Interviewer: A methionine sits on a helix of our target, the terminase small subunit from unclassified Schitoviridae, where two loops of a nanobody meet it.

The target sequence is: MSEVITEPTRIEQMERSLENAKQAALDLQAFERLMANRDFRDIVLNKFMVTECARYAQQSGNVMLTEQQRADALCMAQAAGHLKSFLHVYSTQLATKAGSVEGLETDLEQMRQEESEEQEG

The starting nanobody is: QVQLQESGGGLVQAGGSLRLSCAASGRTDDLITMAWFRQTPGKEREFVAAILLQLGTTLYADSVKGRLTISRGNAKNTVSLQMNVLKPDDTAVYYCAARVPSEELRYQYWGQGTQVTVSS

The predicted pose of the binder on its target:
Amino acid sequence: MSEVITEPTRIEQMERSLENAKQAALDLQAFERLMANRDFRDIVLNKFMVTECARYAQQSGNVMLTEQQRADALCMAQAAGHLKSFLHVYSTQLATKAGSVEGLETDLEQMRQEESEEQEG
Amino acid sequence: QVQLQESGGGLVQAGGSLRLSCAASGRTDDLITMAWFRQTPGKEREFVAAILLQLGTTLYADSVKGRLTISRGNAKNTVSLQMNVLKPDDTAVYYCAARVPSEELRYQYWGQGTQVTVSS
Repeated sequence: MSEVITEPTRIEQMERSLENAKQAALDLQAFERLMANRDFRDIVLNKFMVTECARYAQQSGNVMLTEQQRADALCMAQAAGHLKSFLHVYSTQLATKAGSVEGLETDLEQMRQEESEEQEG
Repeated sequence: QVQLQESGGGLVQAGGSLRLSCAASGRTDDLITMAWFRQTPGKEREFVAAILLQLGTTLYADSVKGRLTISRGNAKNTVSLQMNVLKPDDTAVYYCAARVPSEELRYQYWGQGTQVTVSS
């Protein structure tokens, strides 16, 4: 008999949630720096996701290409869409978690105060 | 460095629609997010909706989902708030806000506000 595994307390669960939300806020700051970066905007958000995507979409219907070449072109065009979808989902997840920091801090402070008052009383 | 100008407020009957617009000018190169907040007298300013300008990603307060829609406008650094099925509870001053990357996730720039009044 070497140890007992226990469930985290309500306060410990809230502390972990707050830590995760704070990490999401740091990750959101990094994401925002990336989105503001001119080279990222020019190369990825414009060149790849708009210009090259359109070119590959046209090539997927080009009768002068082999069927495999058209399929590969379609995959490249779809890659732009998948990247955009990832960026949308990731930014939404980060913003939602980061937005919860203030509320979690408030809730945690209240839970700790209530625990302290119970121990005194 | 960034100036925000709201427009489109006014008086509307319950169930009606309005479209607000906000244009950002000045040094807008690093602008990432634009948002709408609203405030009724005696209450704190309330988040309504935000949009990430580069991707169009949106976030909404639960109280407005399905009725209000934020979108990028036709001009650069312009956003709109389409407000449908308006209720008297939507009566407020609506503020446009904007942020650039920073060490804190706060909106650094604010407009003067535009009044929306929804009559019964």

How is a replacement judged?

Designer: Structures and outcomes alike are computed, not measured, with each effect inferred from a predicted complex. Numbering runs sequentially along each chain, not by an antibody scheme, and that methionine is target M35. Each step alters the template, meaning the best nanobody so far.

Interviewer: The first step is I32->L in CDR1, where the isoleucine rests against target E32, M35 and A36. What happens?

Designer: The predicted effect is strongly negative. No reliable binding arrangement emerges, so there are no new contacts to read. Leucine has the same volume but branches farther from the backbone, which suggests that shape matters here.

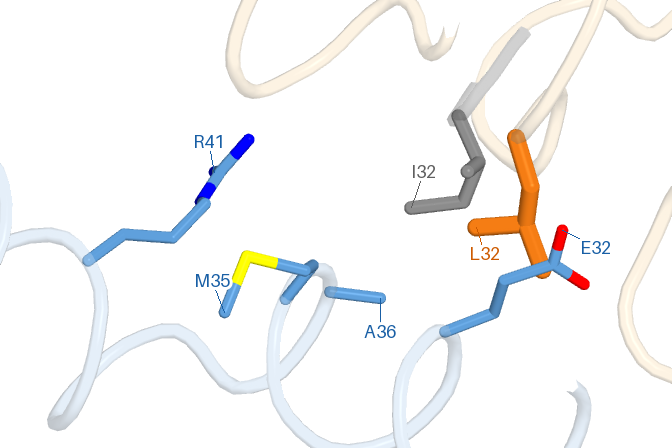
I32->L near target E32, M35, A36 and R41, with the old side chain gray, the new one orange and target residues blue. Only one of the repeated predictions is pictured each time, with dashes for its possible hydrogen bonds; the text follows the consensus of the predictions, so the two can differ.

Interviewer: In CDR3, P101 lies against target E32, R33 and A36. What about P101->A?

Designer: The predicted effect is neutral, and proline stays. Alanine touches only E32. Elsewhere, binder I32 loses target M35 and binder T57 loses its hydrogen bond to target H88. A small nonpolar residue seems tolerable, though the contacts don't explain why those losses cost so little.

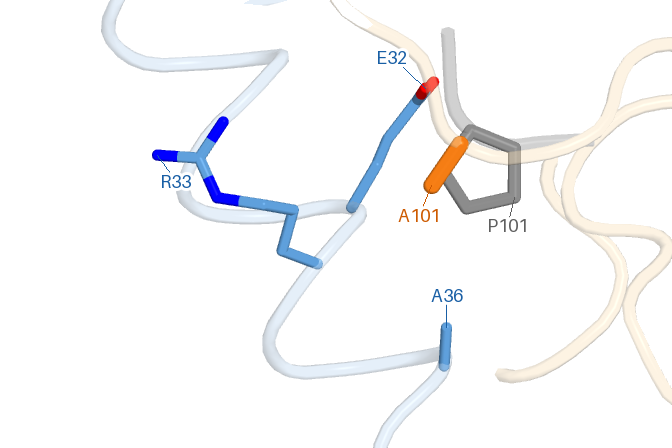
P101->A beside target E32, R33 and A36.

Interviewer: T57 in CDR2 hydrogen-bonds to target H88 and S91 and touches T92. How does T57->F fare?

Designer: It has a positive predicted effect, so F57 enters the template. The ring lies against target K84, L87 and H88. Binder L55 gains target L45 but loses its backbone hydrogen bond to H88, and binder Q54 leaves target M35. Covering a leucine and the carbon chain of a lysine probably repays the lost hydrogen bonds.

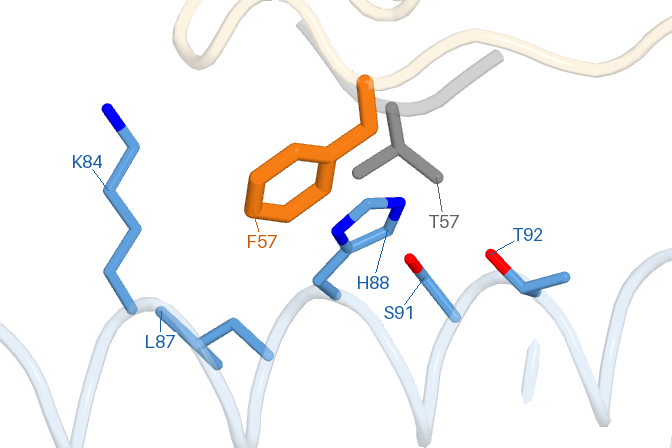
T57->F with target K84, L87, H88, S91 and T92.

Interviewer: And P101->N, replacing the proline that meets target E32, R33 and A36?

Designer: Here the predicted effect is sharply negative, and the nanobody cannot be placed with confidence. Since alanine is tolerated, losing the ring is unlikely to be the whole cause. The polar amide may fit poorly so close to the helix.

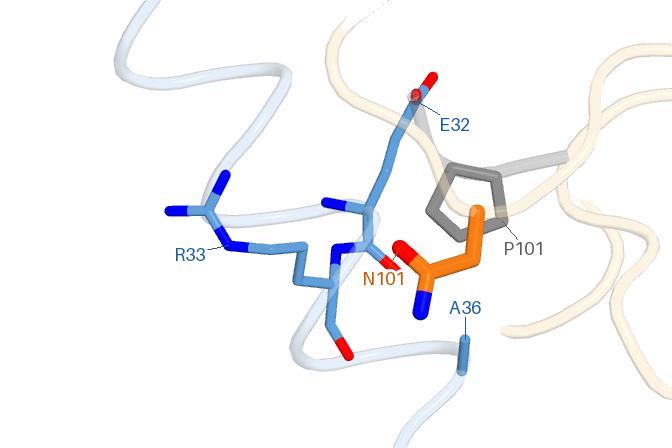
P101->N overlaid on the template's pose, near target E32, R33 and A36.

Interviewer: E103 in CDR3 makes a backbone hydrogen bond to target Q29. What does E103->D do?

Designer: The prediction is essentially unchanged, so E103 remains. Aspartate makes the same bond. A backbone contact presumably cares little that the side chain is one carbon shorter.

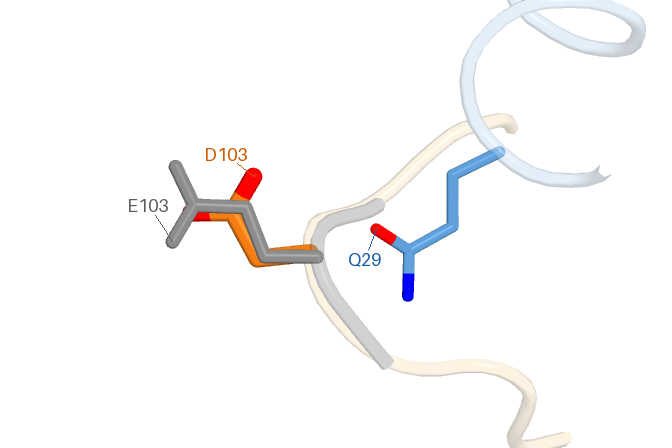
E103->D next to target Q29.

Interviewer: Q54 in CDR2 now leans on target R41 and L45. What follows from Q54->R?

Designer: A large negative predicted effect, with no dependable model of the complex. Arginine would bring extra length and a positive charge close to target R41, so repulsion or crowding is plausible.

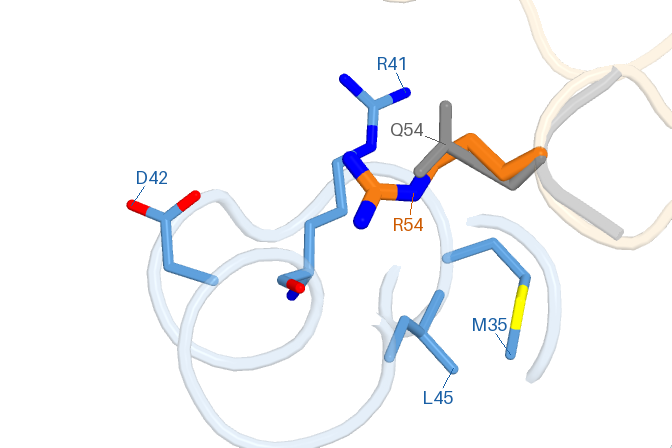
Q54->R superimposed on the template's pose, with target M35, R41, D42 and L45.

Interviewer: Binder P101 still sits against target E32, R33 and A36. What is the result of P101->D?

Designer: The predicted effect is steeply negative, and the model settles on no clear orientation. Aspartate might pair with target R33, but it would also lie near the negative charge of target E32. Because uncharged asparagine fares badly too, the likelier common problem is a polar group in a spot suited to proline or alanine.

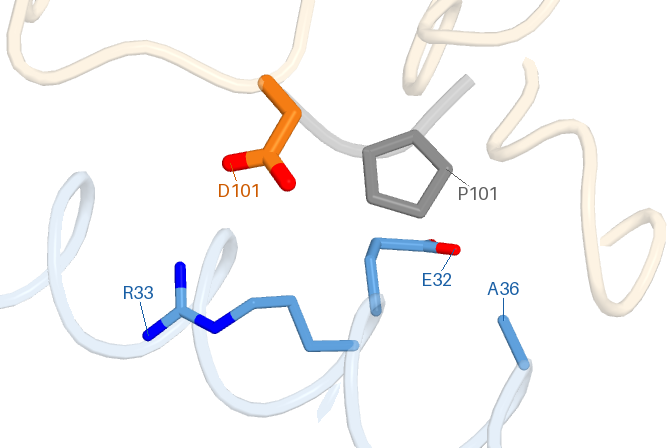
P101->D alongside target E32, R33 and A36.

Interviewer: In CDR2, L52 contacts target F31. How about L52->F?

Designer: The predicted effect is heavily negative. The new ring finds no consistent partner, while binder I32 loses target M35 and binder P101 loses target E32. It may be too bulky for the leucine's space, disturbing the neighboring loops.

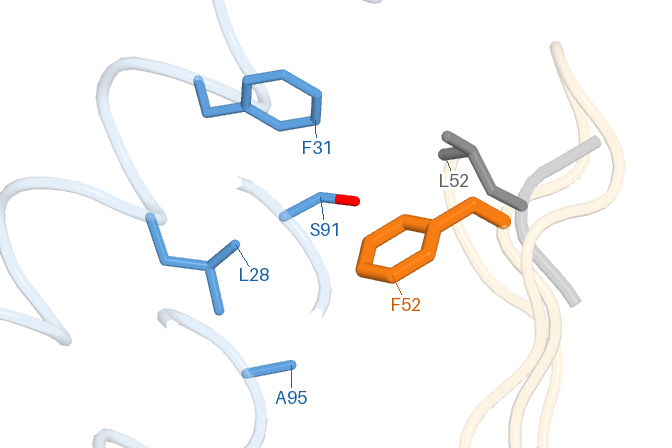
L52->F among target L28, F31, S91 and A95.

Interviewer: Binder F57 covers target K84, L87 and H88. What comes of F57->Q?

Designer: That step is strongly negative in the prediction, and leaves the binding position uncertain. Glutamine offers hydrogen bonds, but its flexible, polar side chain probably cannot stand in for a broad nonpolar ring.

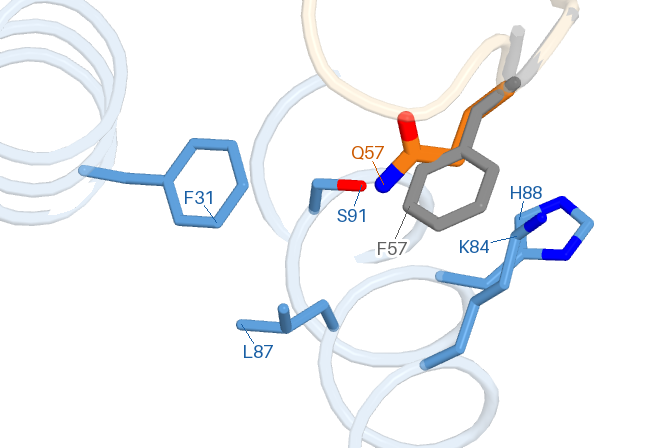
F57->Q laid onto the template's pose, near target F31, K84, L87, H88 and S91.

Interviewer: Then F57->D, putting an acid where the ring meets target K84, L87 and H88?

Designer: Its predicted effect is also very negative, with no trustworthy placement. An acid could in principle pair with K84, but this patch appears to reward nonpolar cover, and burying a charge beside L87 would be costly.

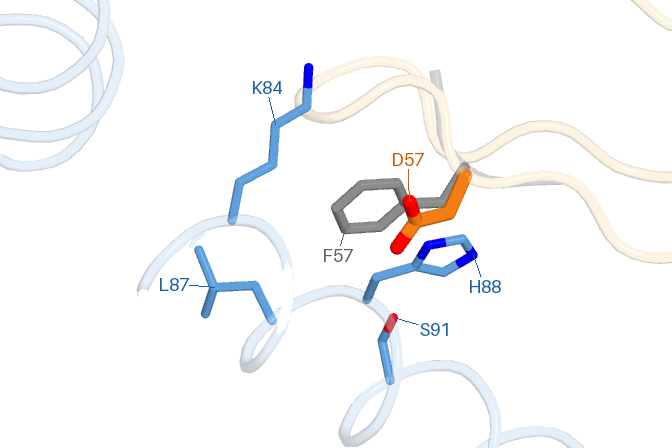
F57->D overlaid on the template's pose, with target K84, L87, H88 and S91.

Interviewer: In this template, binder I32 touches target M35 and A36. What about I32->S?

Designer: The predicted effect is negative by a wide margin, and no convincing complex appears. Serine is small and polar, so it likely leaves those two nonpolar residues poorly covered.

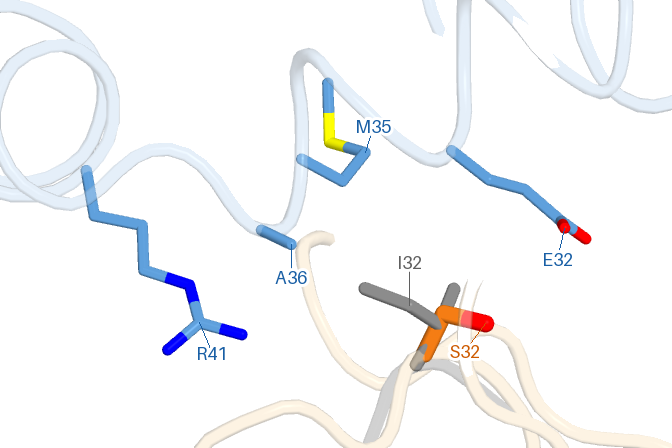
I32->S placed on the template's pose, near target E32, M35, A36 and R41.

Interviewer: E104 in CDR3 only grazes target Q29. What happens when E104->K reverses its charge?

Designer: The predicted effect is neutral, and the template is unchanged. Lysine grazes Q29 too, suggesting that the sign of the charge matters little at this edge.

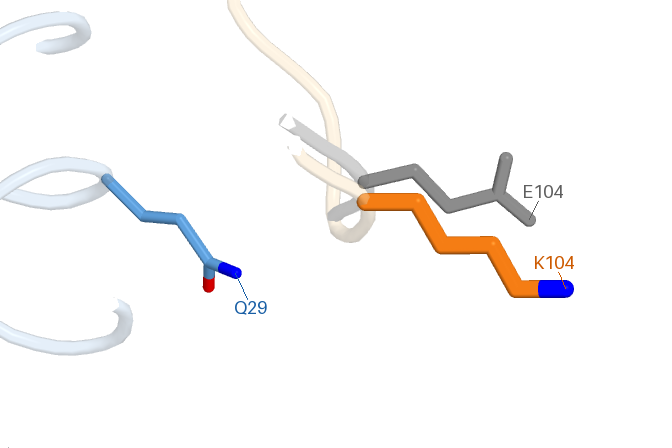
E104->K beside target Q29.

Interviewer: And E104->N, from that same faint contact with target Q29?

Designer: This time the predicted effect is positive, and N104 joins F57 in the template. Asparagine still hardly reaches Q29, so the contacts don't explain the gain. A short, neutral residue might suit the loop's conformation.

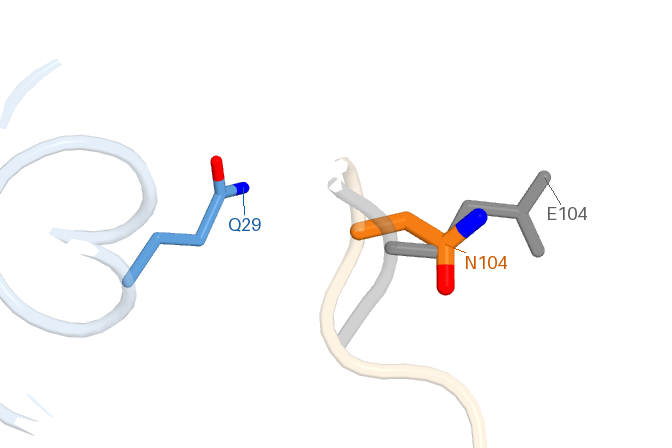
E104->N and target Q29.

Interviewer: Binder N104 just brushes target Q29. How does N104->Y turn out?

Designer: It brings a large negative predicted effect, so N104 stays. Tyrosine's contact with Q29 is equally marginal, again leaving the result unexplained. Long, flexible side chains are tolerated here, so perhaps the rigid ring is awkward for the loop.

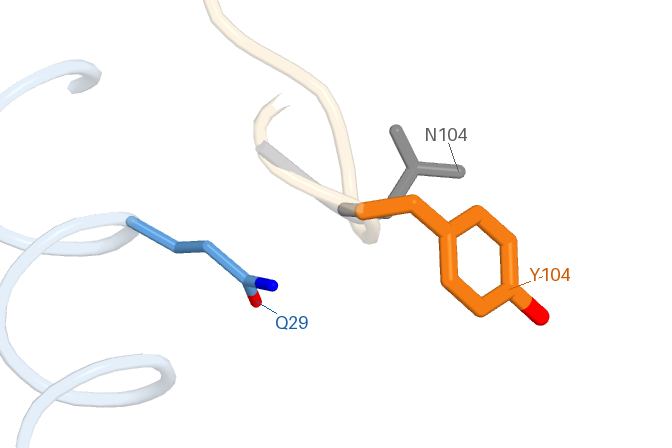
N104->Y next to target Q29.

Interviewer: Its neighbor in CDR3, L105, lies across target A25, L28 and Q29. What does L105->T give?

Designer: A negative predicted effect, so leucine is kept. Threonine loses those three partners and touches target A98 instead. It is shorter and more polar, and probably lacks the reach to cover the nonpolar surface of A25 and L28.

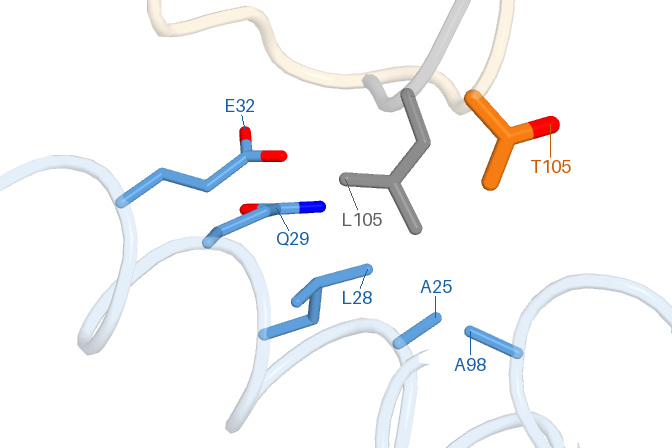
L105->T with target A25, L28, Q29, E32 and A98.

Interviewer: Back in CDR2, L55 nestles against target M35, L45 and L87. How does L55->S fare?

Designer: For that replacement the predicted effect is severely negative, and the nanobody has no well-defined place on the target. All three of leucine's partners are hydrophobic. Serine would likely leave a gap among them and offer a hydroxyl group they have little use for.

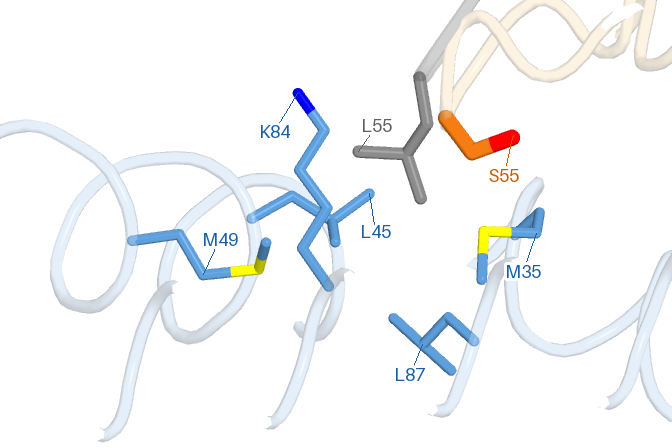
L55->S superimposed on the template's pose, among target M35, L45, M49, K84 and L87.

Interviewer: Binder I32 currently contacts target E32, M35 and A36. What happens with I32->V?

Designer: The predicted effect is positive, and V32 goes into the template with F57 and N104. Valine keeps all three contacts, while binder L52 and Q54 both gain contact with target M35. Like isoleucine, and unlike leucine or serine, valine branches right next to the backbone. Keeping that shape with one carbon fewer may let CDR2 close in on the methionine.

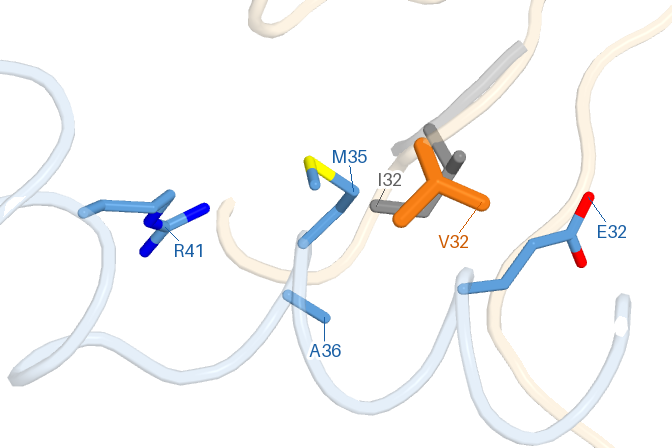
I32->V near target E32, M35, A36 and R41.

Interviewer: Binder L55 now rests on target L45 and L87. What about L55->I?

Designer: The predicted effect is strongly negative, and no credible complex forms in the model. Isoleucine matches leucine in size and is similarly hydrophobic, so its different branching is the likely problem. Together with the serine result, this suggests that the position needs both nonpolar character and leucine's shape.

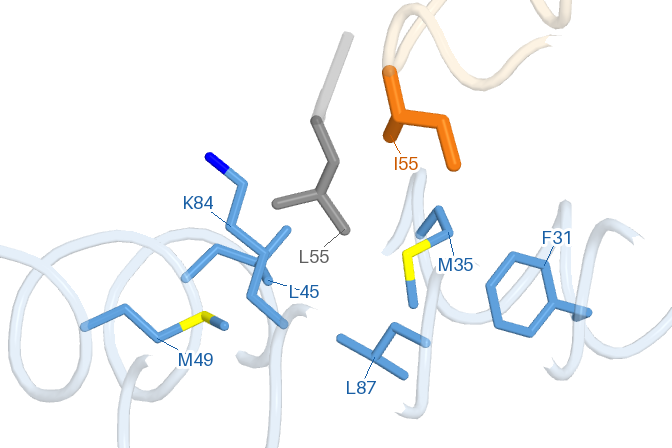
L55->I with target F31, M35, L45, M49, K84 and L87.

Interviewer: Which nanobody comes out best overall?

Designer: The one carrying I32->V + T57->F + E104->N, whose predicted effect relative to the start is strongly positive and whose interface is modelled with confidence.

Its sequence is: QVQLQESGGGLVQAGGSLRLSCAASGRTDDLVTMAWFRQTPGKEREFVAAILLQLGFTLYADSVKGRLTISRGNAKNTVSLQMNVLKPDDTAVYYCAARVPSENLRYQYWGQGTQVTVSS

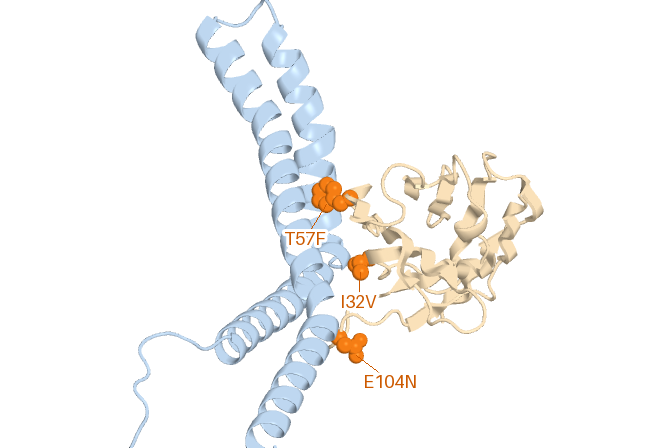
The whole final complex, with the target pale blue, the binder pale orange and the side chains from I32->V + T57->F + E104->N as orange spheres.

Interviewer: So what does this target want from a binder?

Designer: The predictions favor closely fitted nonpolar side chains on its helices. Binder V32, L52 and Q54 gather around target M35, binder L55 covers target L45 and L87, and the ring of binder F57 spans target K84, L87 and H88. In CDR3 they favor a small nonpolar residue at 101, proline or alanine, and leucine at 105 against target A25, L28 and Q29. Two modelled salt bridges, binder D29 to target R38 and binder R99 to target E32, complete the interface, though no step tests them. At the edge, either acid serves at binder position 103, and asparagine is preferred at 104.

On the binder, the predictions argue against polar replacements at 32, 55, 57, 101 and 105, arginine at 54, and aromatic rings at 52 or 104. They also discourage treating leucine and isoleucine as interchangeable: position 32 favors a compact side chain that branches next to the backbone, while position 55 favors leucine's more distant fork.